Redesigning a minibinder for a bacterial FHA protein

The binder covers a surface of a bacterial FHA protein made mostly of beta strands, with a loop alongside. The surface offers exposed backbone for hydrogen bonding and a patch of hydrophobic side chains.

The target sequence: MVLSKVVTTIGKPGVAVASITKRHQGHVLAHVEGPDRPLLNGTPMGESPVPLKHGDRITLAGTEMQFEQG

The starting binder, 92 residues long: SLSEEEAEERLEELVENNPQFRNKNPSPVRRERARIDDRREVYFIASYREGNQLYFAALDTRGYYYLGRRDLDEEEDDGVRRYDVDLKFRLL

A model of the two together, with the target as the first chain:
């Protein structure tokens, strides 16, 4: 098996932790734990993972960053 | 853009709080001329070794934040290490 997923966690434990999973078709953002929900383009995330696109803004544990692809 | 002092301090905070790096005893942040994202520039980098991979976090003065890996078997090019990018962000 040569295909694998790369999972990366970001955030701050005890506040808000999210994961970004690289799949063959792109990246998926999910809230992992913490009382604060990540914001995606200013909107609090729901409970379901969502695809990330180039230029998406993520606010997590007080840090705002823009996802870059390519 | 960030000064070098700001970039170093900001990366220290990002790594200290990053759950992926927590409990891995990452290196102190170092200033390194490296090849990341097909650019040969100065980056601030912290990393930890696990198996045959070096997992890293890096930030440059443009405000680009990188997470990724380097294969420990890969040779340096003229003393410059190349890092593979898994994720790239622009800090806002």
């Amino acid at each position: 098996m040569v295909l694998s997923k790369v999972v990366t966690t970001i955030g701050k434990p005890g506040v808000a932790v999210a994961s970004i999973t690289k799949r063959h078709q792109g990246h998926v953002l999910a809230h992992v734990e913490g009382p604060d929900r990540p914001l995606l383009n200013g909107t609090p995330m729901g409970e379901s993972p969502v695809p990330l696109k180039h230029g998406d803004r993520i606010t997590l544990a007080g840090t705002e960053m823009q996802f870059e692809q390519g | 853009s960030l000064s070098e002092e700001e970039a170093e301090e900001r990366l220290e905070e990002l790594v200290e709080n990053n759950p992926q790096f927590r409990n891995k005893n990452p290196s102190p942040v170092r200033r390194e001329r490296a090849r990341i994202d097909d650019r040969r520039e100065v980056y601030f980098i912290a990393s930890y070794r696990e198996g045959n991979q070096l997992y890293f976090a890096a930030l440059d003065t443009r405000g680009y934040y990188y997470l990724g890996r380097r294969d420990l078997d890969e040779e340096e090019d003229d003393g410059v290490r190349r890092y593979d990018v898994d994720l790239k962000f622009r800090l806002l």

At the start, the binder's last strand pairs with the target's strand from Glu64 to Glu68, and a binder loop rests near the target's Pro13. Every replacement below is in the binder, and each mutant is made from the best design so far, the incumbent, and compared with it. All structures and changes in binding are computed predictions, not measurements.

1. Is arginine in place of Leu91 likely to hurt the interaction with the target? Yes, it is predicted to hurt badly. Leu91, in the last strand, only grazes the target's Glu64 and Met65. The arginine lies against the target's Thr63 instead, and the binder's Asn17 loses its contact with the target's Lys12. A long, charged side chain here may unsettle the fit beyond its own position.

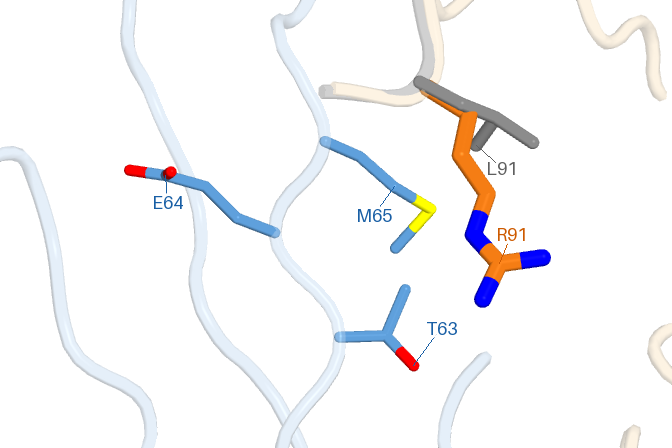
Arginine in place of Leu91 near the target's Thr63, Glu64 and Met65, with the old side chain gray, the new one orange and target residues blue. Here and below, any dashes link polar atoms that lie close in one sampled model; the text counts only contacts that most of the models share.

2. Does glutamate in place of Asp77 make the binder stickier? No, it is modelled as about equally sticky. Neither side chain at this loop position keeps contact with the target, and the negative charge is conserved. The starting design remains the incumbent.

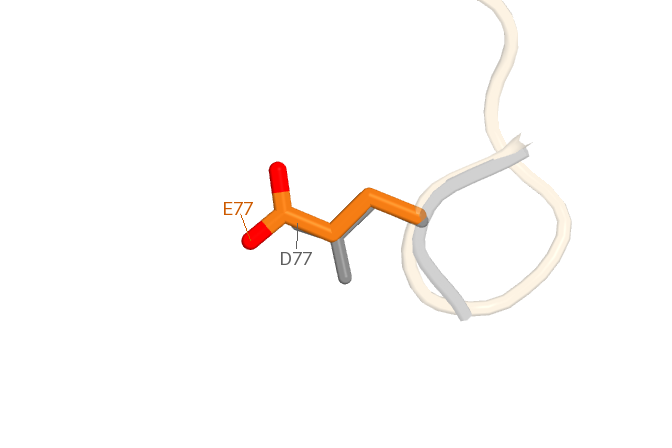
Glutamate in place of Asp77, with no target residue close enough to draw.

3. Do glutamate in place of Arg90, lysine in place of Leu91 and isoleucine in place of Leu92 together strengthen, weaken or preserve binding? They weaken it greatly, by this estimate, and the mutant finds no reliable position on the target. Arg90 had paired backbones with the target's Gln66 and made a further hydrogen bond to it. Leu92 had paired with the target's Glu64 while covering Arg57, Met65 and Gln66. Glutamate near the target's acidic residues may be unwelcome, as may a second try at positive charge at 91, but the effects cannot be separated.

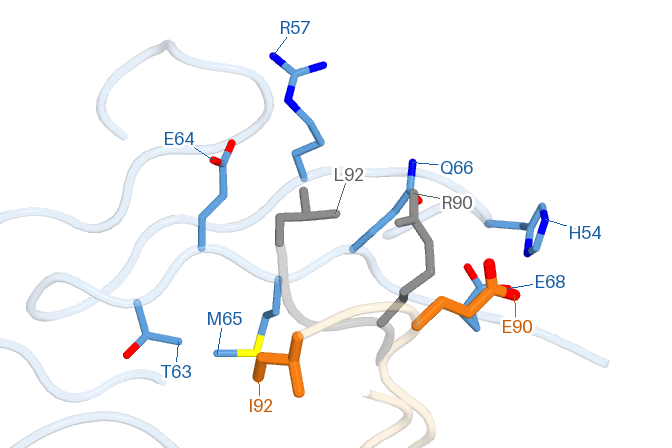
Glutamate in place of Arg90 and isoleucine in place of Leu92, laid onto the earlier pose near the target's Arg57, Glu64, Gln66 and Glu68.

4. Can a mutant with leucine in place of Asn17, glutamine in place of Arg22 and isoleucine in place of Leu91 out-bind the incumbent? No, it is predicted to fall short. Position 17 still lies against the target's Lys12, position 22 still rests on its Pro13, and position 91 still brushes its Glu64 and Met65. These unchanged contacts do not explain the loss.

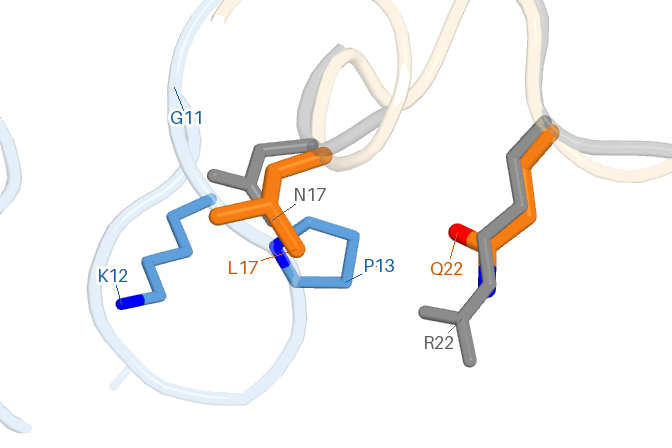
Leucine in place of Asn17 and glutamine in place of Arg22, beside the target's Gly11, Lys12 and Pro13.

5. Frankly, is arginine in place of Phe89 bad news for binding? Yes, predicted binding suffers severely, and no convincing complex forms. The phenylalanine ring had nestled among the target's Ile20, Met65, Gln66 and Phe67. This patch is largely hydrophobic, so arginine probably both forfeits the ring's packing and brings a charge where water can scarcely reach it.

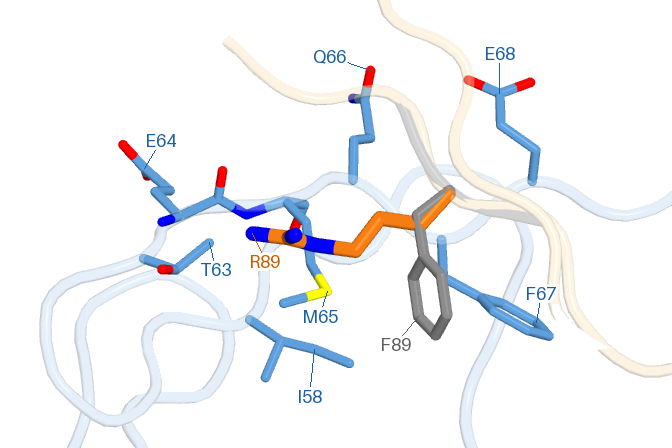
Arginine in place of Phe89, laid onto the earlier pose near the target's Ile58, Met65, Gln66 and Phe67.

6. Would you expect arginine in place of Asn17 to hurt the interaction? Yes, it likely does, by the prediction. This helix position still touches the target's Lys12, but now sets one positive charge beside another, and a new contact between the binder's Leu91 and the target's Met65 does not make up the loss. Repulsion may contribute, though uncharged leucine also appeared here in a losing mutant, so the small, polar asparagine may simply fit better.

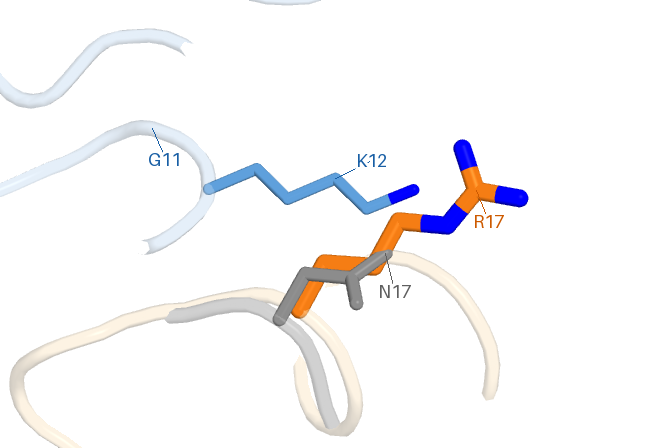
Arginine in place of Asn17, beside the target's Gly11 and Lys12.

7. Do alanine in place of Gln20, isoleucine in place of Arg22 and isoleucine in place of Leu91 make the binder stickier? No, the computed stickiness is about the same, and the incumbent stays. Position 20 bonds to the target's Thr9 through its backbone, which alanine can do equally well. Isoleucine at 22 keeps the contact with the target's Pro13, and isoleucine at 91 grazes the target as leucine did.

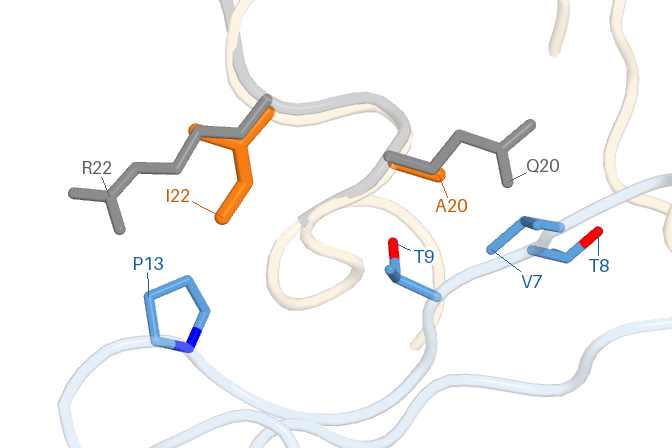
Alanine in place of Gln20 and isoleucine in place of Arg22, near the target's Thr8, Thr9 and Pro13.

8. What is your best estimate for valine in place of Arg22 with serines in place of Phe89 and Arg90: stronger, weaker or unchanged binding? Much weaker, by this estimate, with no dependable placement on the target. Serine is too small and polar to fill the ring's place against the target's Ile20, Met65 and Phe67, and has little of arginine's reach toward its Gln66. Since position 22 has already accepted isoleucine, the serines are the likelier cause, though neither is tested alone.

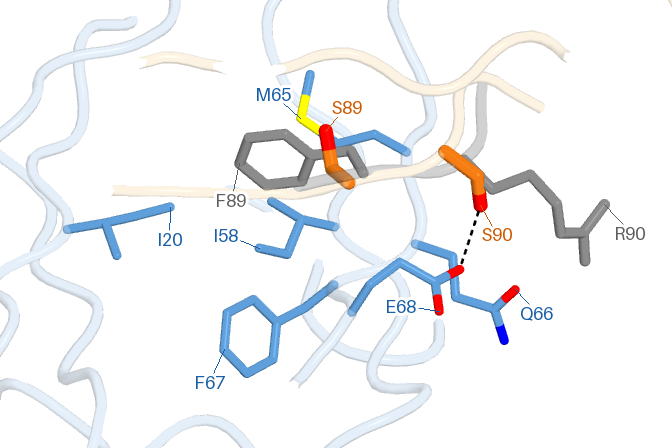
Serines in place of Phe89 and Arg90, with the target's Ile20, Met65, Gln66 and Phe67.

9. Can isoleucine in place of Leu14, glutamate in place of Lys88 and arginine in place of Phe89 together out-bind the incumbent? No, they fall far short in the prediction, which cannot settle on a bound arrangement. Leu14 had only skimmed the target's Thr63, while Lys88 had paired backbones with its Glu68 and lain against it. Glutamate at 88 could repel that residue, but arginine at 89 did comparable damage alone, so little is learned about the other two replacements.

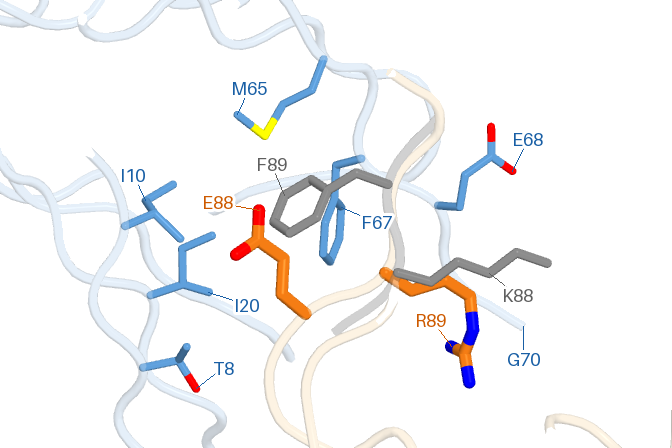
Arginine in place of Phe89 and glutamate in place of Lys88, laid onto the earlier pose near the target's Ile20, Met65, Phe67 and Glu68.

10. Are lysine in place of Arg10, glutamate in place of Arg22 and arginine in place of Tyr55 bad news for binding? No, the predicted news is neutral, and none is kept. Lysine skims the target's Thr63 as arginine did, and position 55 goes from no lasting contact to a faint touch on the target's Val7. Position 22 rests on the target's Pro13 despite its reversed charge, plausibly because proline has no charge to answer it.

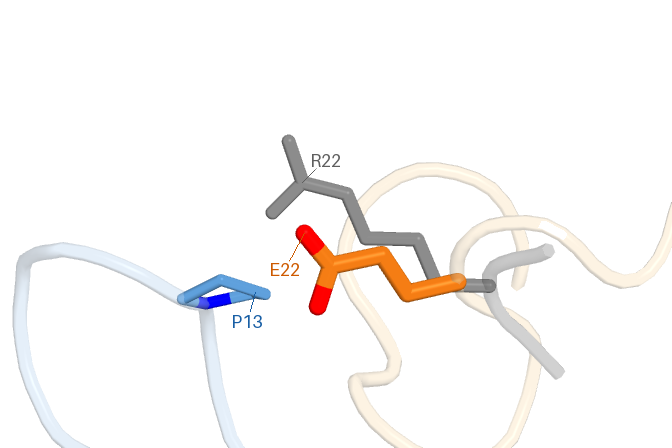
Glutamate in place of Arg22, beside the target's Pro13.

11. Is alanine in place of Leu92 likely to harm the interaction? Yes, the model expects harm. Alanine keeps the backbone bond and packing with the target's Glu64 but cannot reach its Arg57, Met65 or Gln66. The binder's Tyr65 and Leu91 pick up contacts with the target's Met65, evidently too little to compensate. The bulk of this final side chain seems to matter in addition to its backbone.

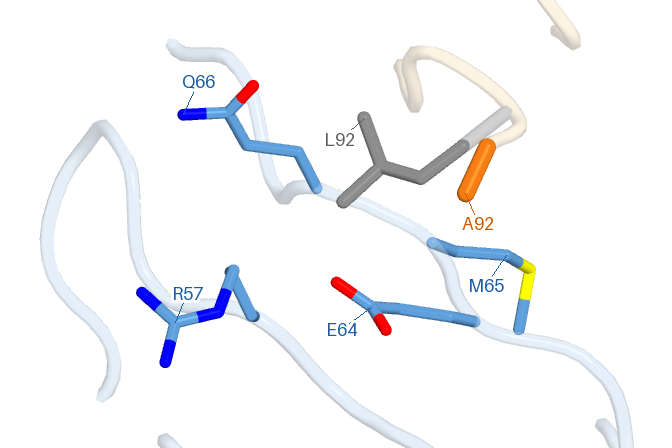
Alanine in place of Leu92, with the target's Arg57, Glu64, Met65 and Gln66.

12. Do arginine in place of Asn17, asparagine in place of Leu87 and lysine in place of Arg90 make the binder stickier? No, it is predicted to be far less sticky. Arg17 now bonds to the backbone of the target's Ala61 instead of resting on its Lys12. Asn87 still touches the target's Ile20 but trades leucine's packing on Thr8 for a hydrogen bond. Lys90 keeps the backbone pairing with the target's Gln66, loses the additional bond and leans on its Glu68. The binder's Val85 and Asp86 also gain backbone bonds to the target's Lys22 and His27, respectively. New hydrogen bonds apparently do not repay what is lost, though no single replacement can take all the blame.

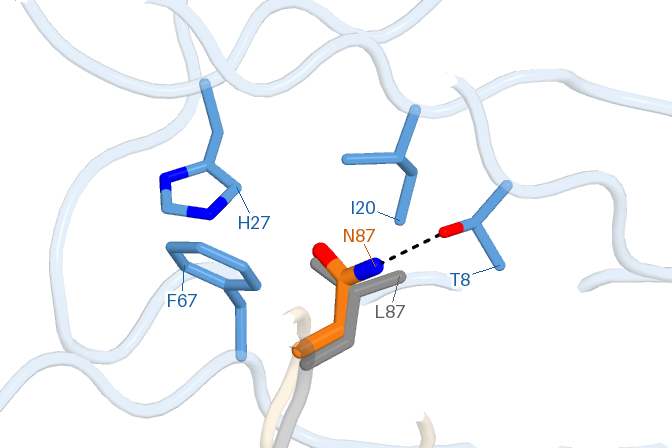
Asparagine in place of Leu87, near the target's Thr8, Ile20, His27 and Phe67.

13. Does isoleucine in place of Ser47 strengthen, weaken or preserve binding? It strengthens it, by this estimate, and the mutant becomes the incumbent. Neither residue stays in touch with the target, so contacts offer no explanation. Position 47 lies in the binder's second strand, and beta-branched isoleucine favors strands, so it may steady the binder's own fold.

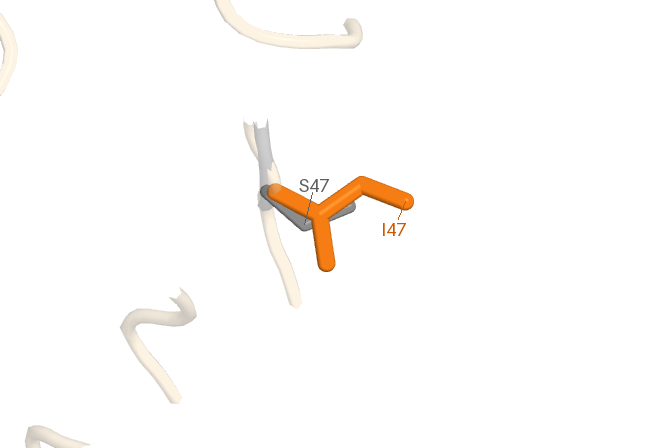
Isoleucine in place of Ser47, with no target residue close enough to draw.

14. Can glutamate in place of Arg22, threonine in place of Ser27 and proline in place of Val42 together out-bind the new incumbent? Yes, the prediction says they can, and all three are carried forward with Ile47. The contact between position 22 and the target's Pro13 fades to a graze. Position 27, in a loop, and position 42, in the second strand, have no sustained target contact before or after. The contacts do not account for the gain, and the credit belongs to the set.

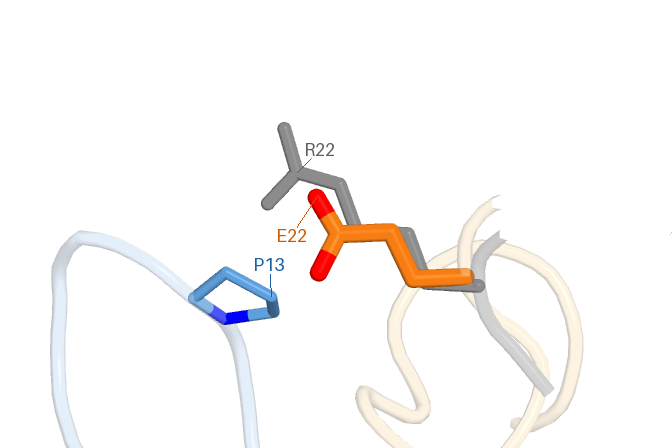
Glutamate in place of Arg22, near the target's Pro13.

15. Is histidine in place of Arg82 bad news for binding? No, the computed effect is neutral, and Arg82 stays. This loop position holds no steady contact with the target either way, which may be why shortening it and removing most of its charge matters so little.

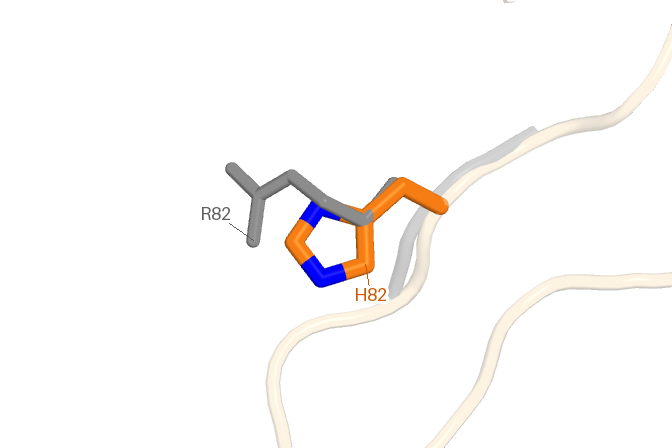
Histidine in place of Arg82, with no target residue close enough to draw.

16. Are leucine in place of Arg10, proline in place of Leu87 and leucine in place of Phe89 likely to hurt the interaction? Yes, they are predicted to hurt greatly, leaving no trustworthy docked structure. Arg10 had hardly met the target's Thr63, but Leu87 had covered its Thr8 and Ile20. Proline lacks a backbone hydrogen donor and may distort the last strand, while leucine at 89 offers less surface than the ring to the target's Met65 and Phe67. Their separate costs are unknown.

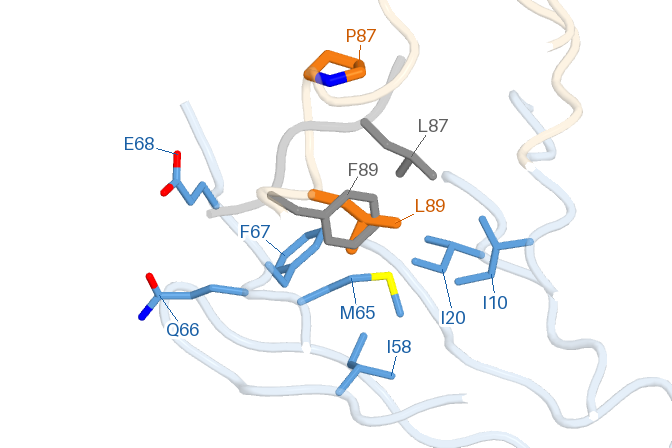
Leucine in place of Phe89 and proline in place of Leu87, with the target's Ile20, Met65 and Phe67.

17. Does methionine in place of Leu87 make the binder stickier? No, it is modelled as less sticky. Methionine keeps the contacts with the target's Thr8 and Ile20 and also reaches its His27, so lost contacts are not the explanation. Leucine's compact, branched shape may suit this spot better than a longer, more flexible chain.

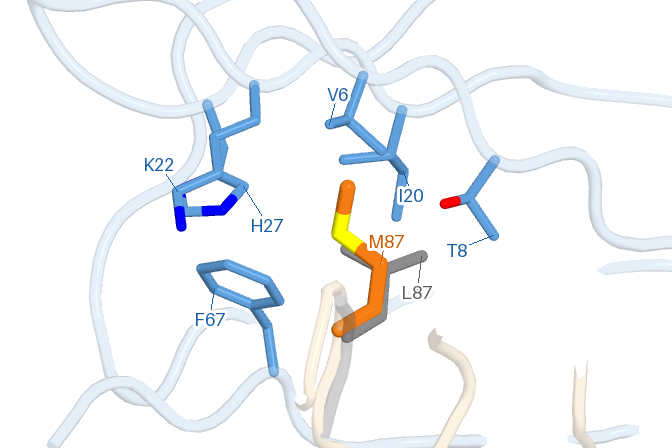
Methionine in place of Leu87, near the target's Thr8, Ile20 and His27.

The best design overall is mutant 14, with Glu22, Thr27, Pro42 and Ile47. It is predicted to bind better than the starting design, through a confidently modelled interface.

Its sequence: SLSEEEAEERLEELVENNPQFENKNPTPVRRERARIDDRREPYFIAIYREGNQLYFAALDTRGYYYLGRRDLDEEEDDGVRRYDVDLKFRLL

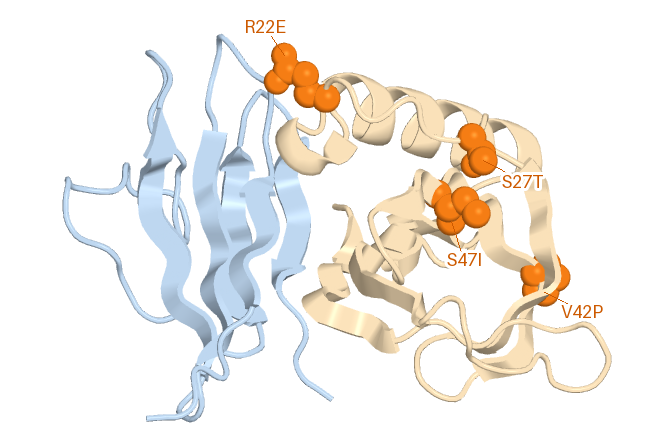
The final complex, with the target pale blue, the binder pale orange and side chains that differ from the start as orange spheres.

The predictions favor a binder whose last strand pairs through positions 88, 90 and 92 with the backbone of the target's Glu68, Gln66 and Glu64. Along that strand they favor an aromatic ring at 89 for the target's Ile20, Met65 and Phe67, leucine at 87 for its Thr8 and Ile20, and a sizeable hydrophobic residue such as leucine at 92. Arg90 and Lys88 are worth keeping, although they are changed only in combinations, and 91 does best with an uncharged, aliphatic side chain. Beside the strand, the binder's Asn17 suits the target's Lys12, and its Pro19, never varied, covers the target's Thr9 to Gly11, Pro13 and Val17.

The predictions argue against arginine at 17, 89 or 91, against shrinking 89 or 92, and against treating extra contacts as gains in themselves. Position 22 accepts varied chemistry. The predicted improvements come from positions with little or no target contact, so the favored course is to preserve the pairing strand and explore the binder around it.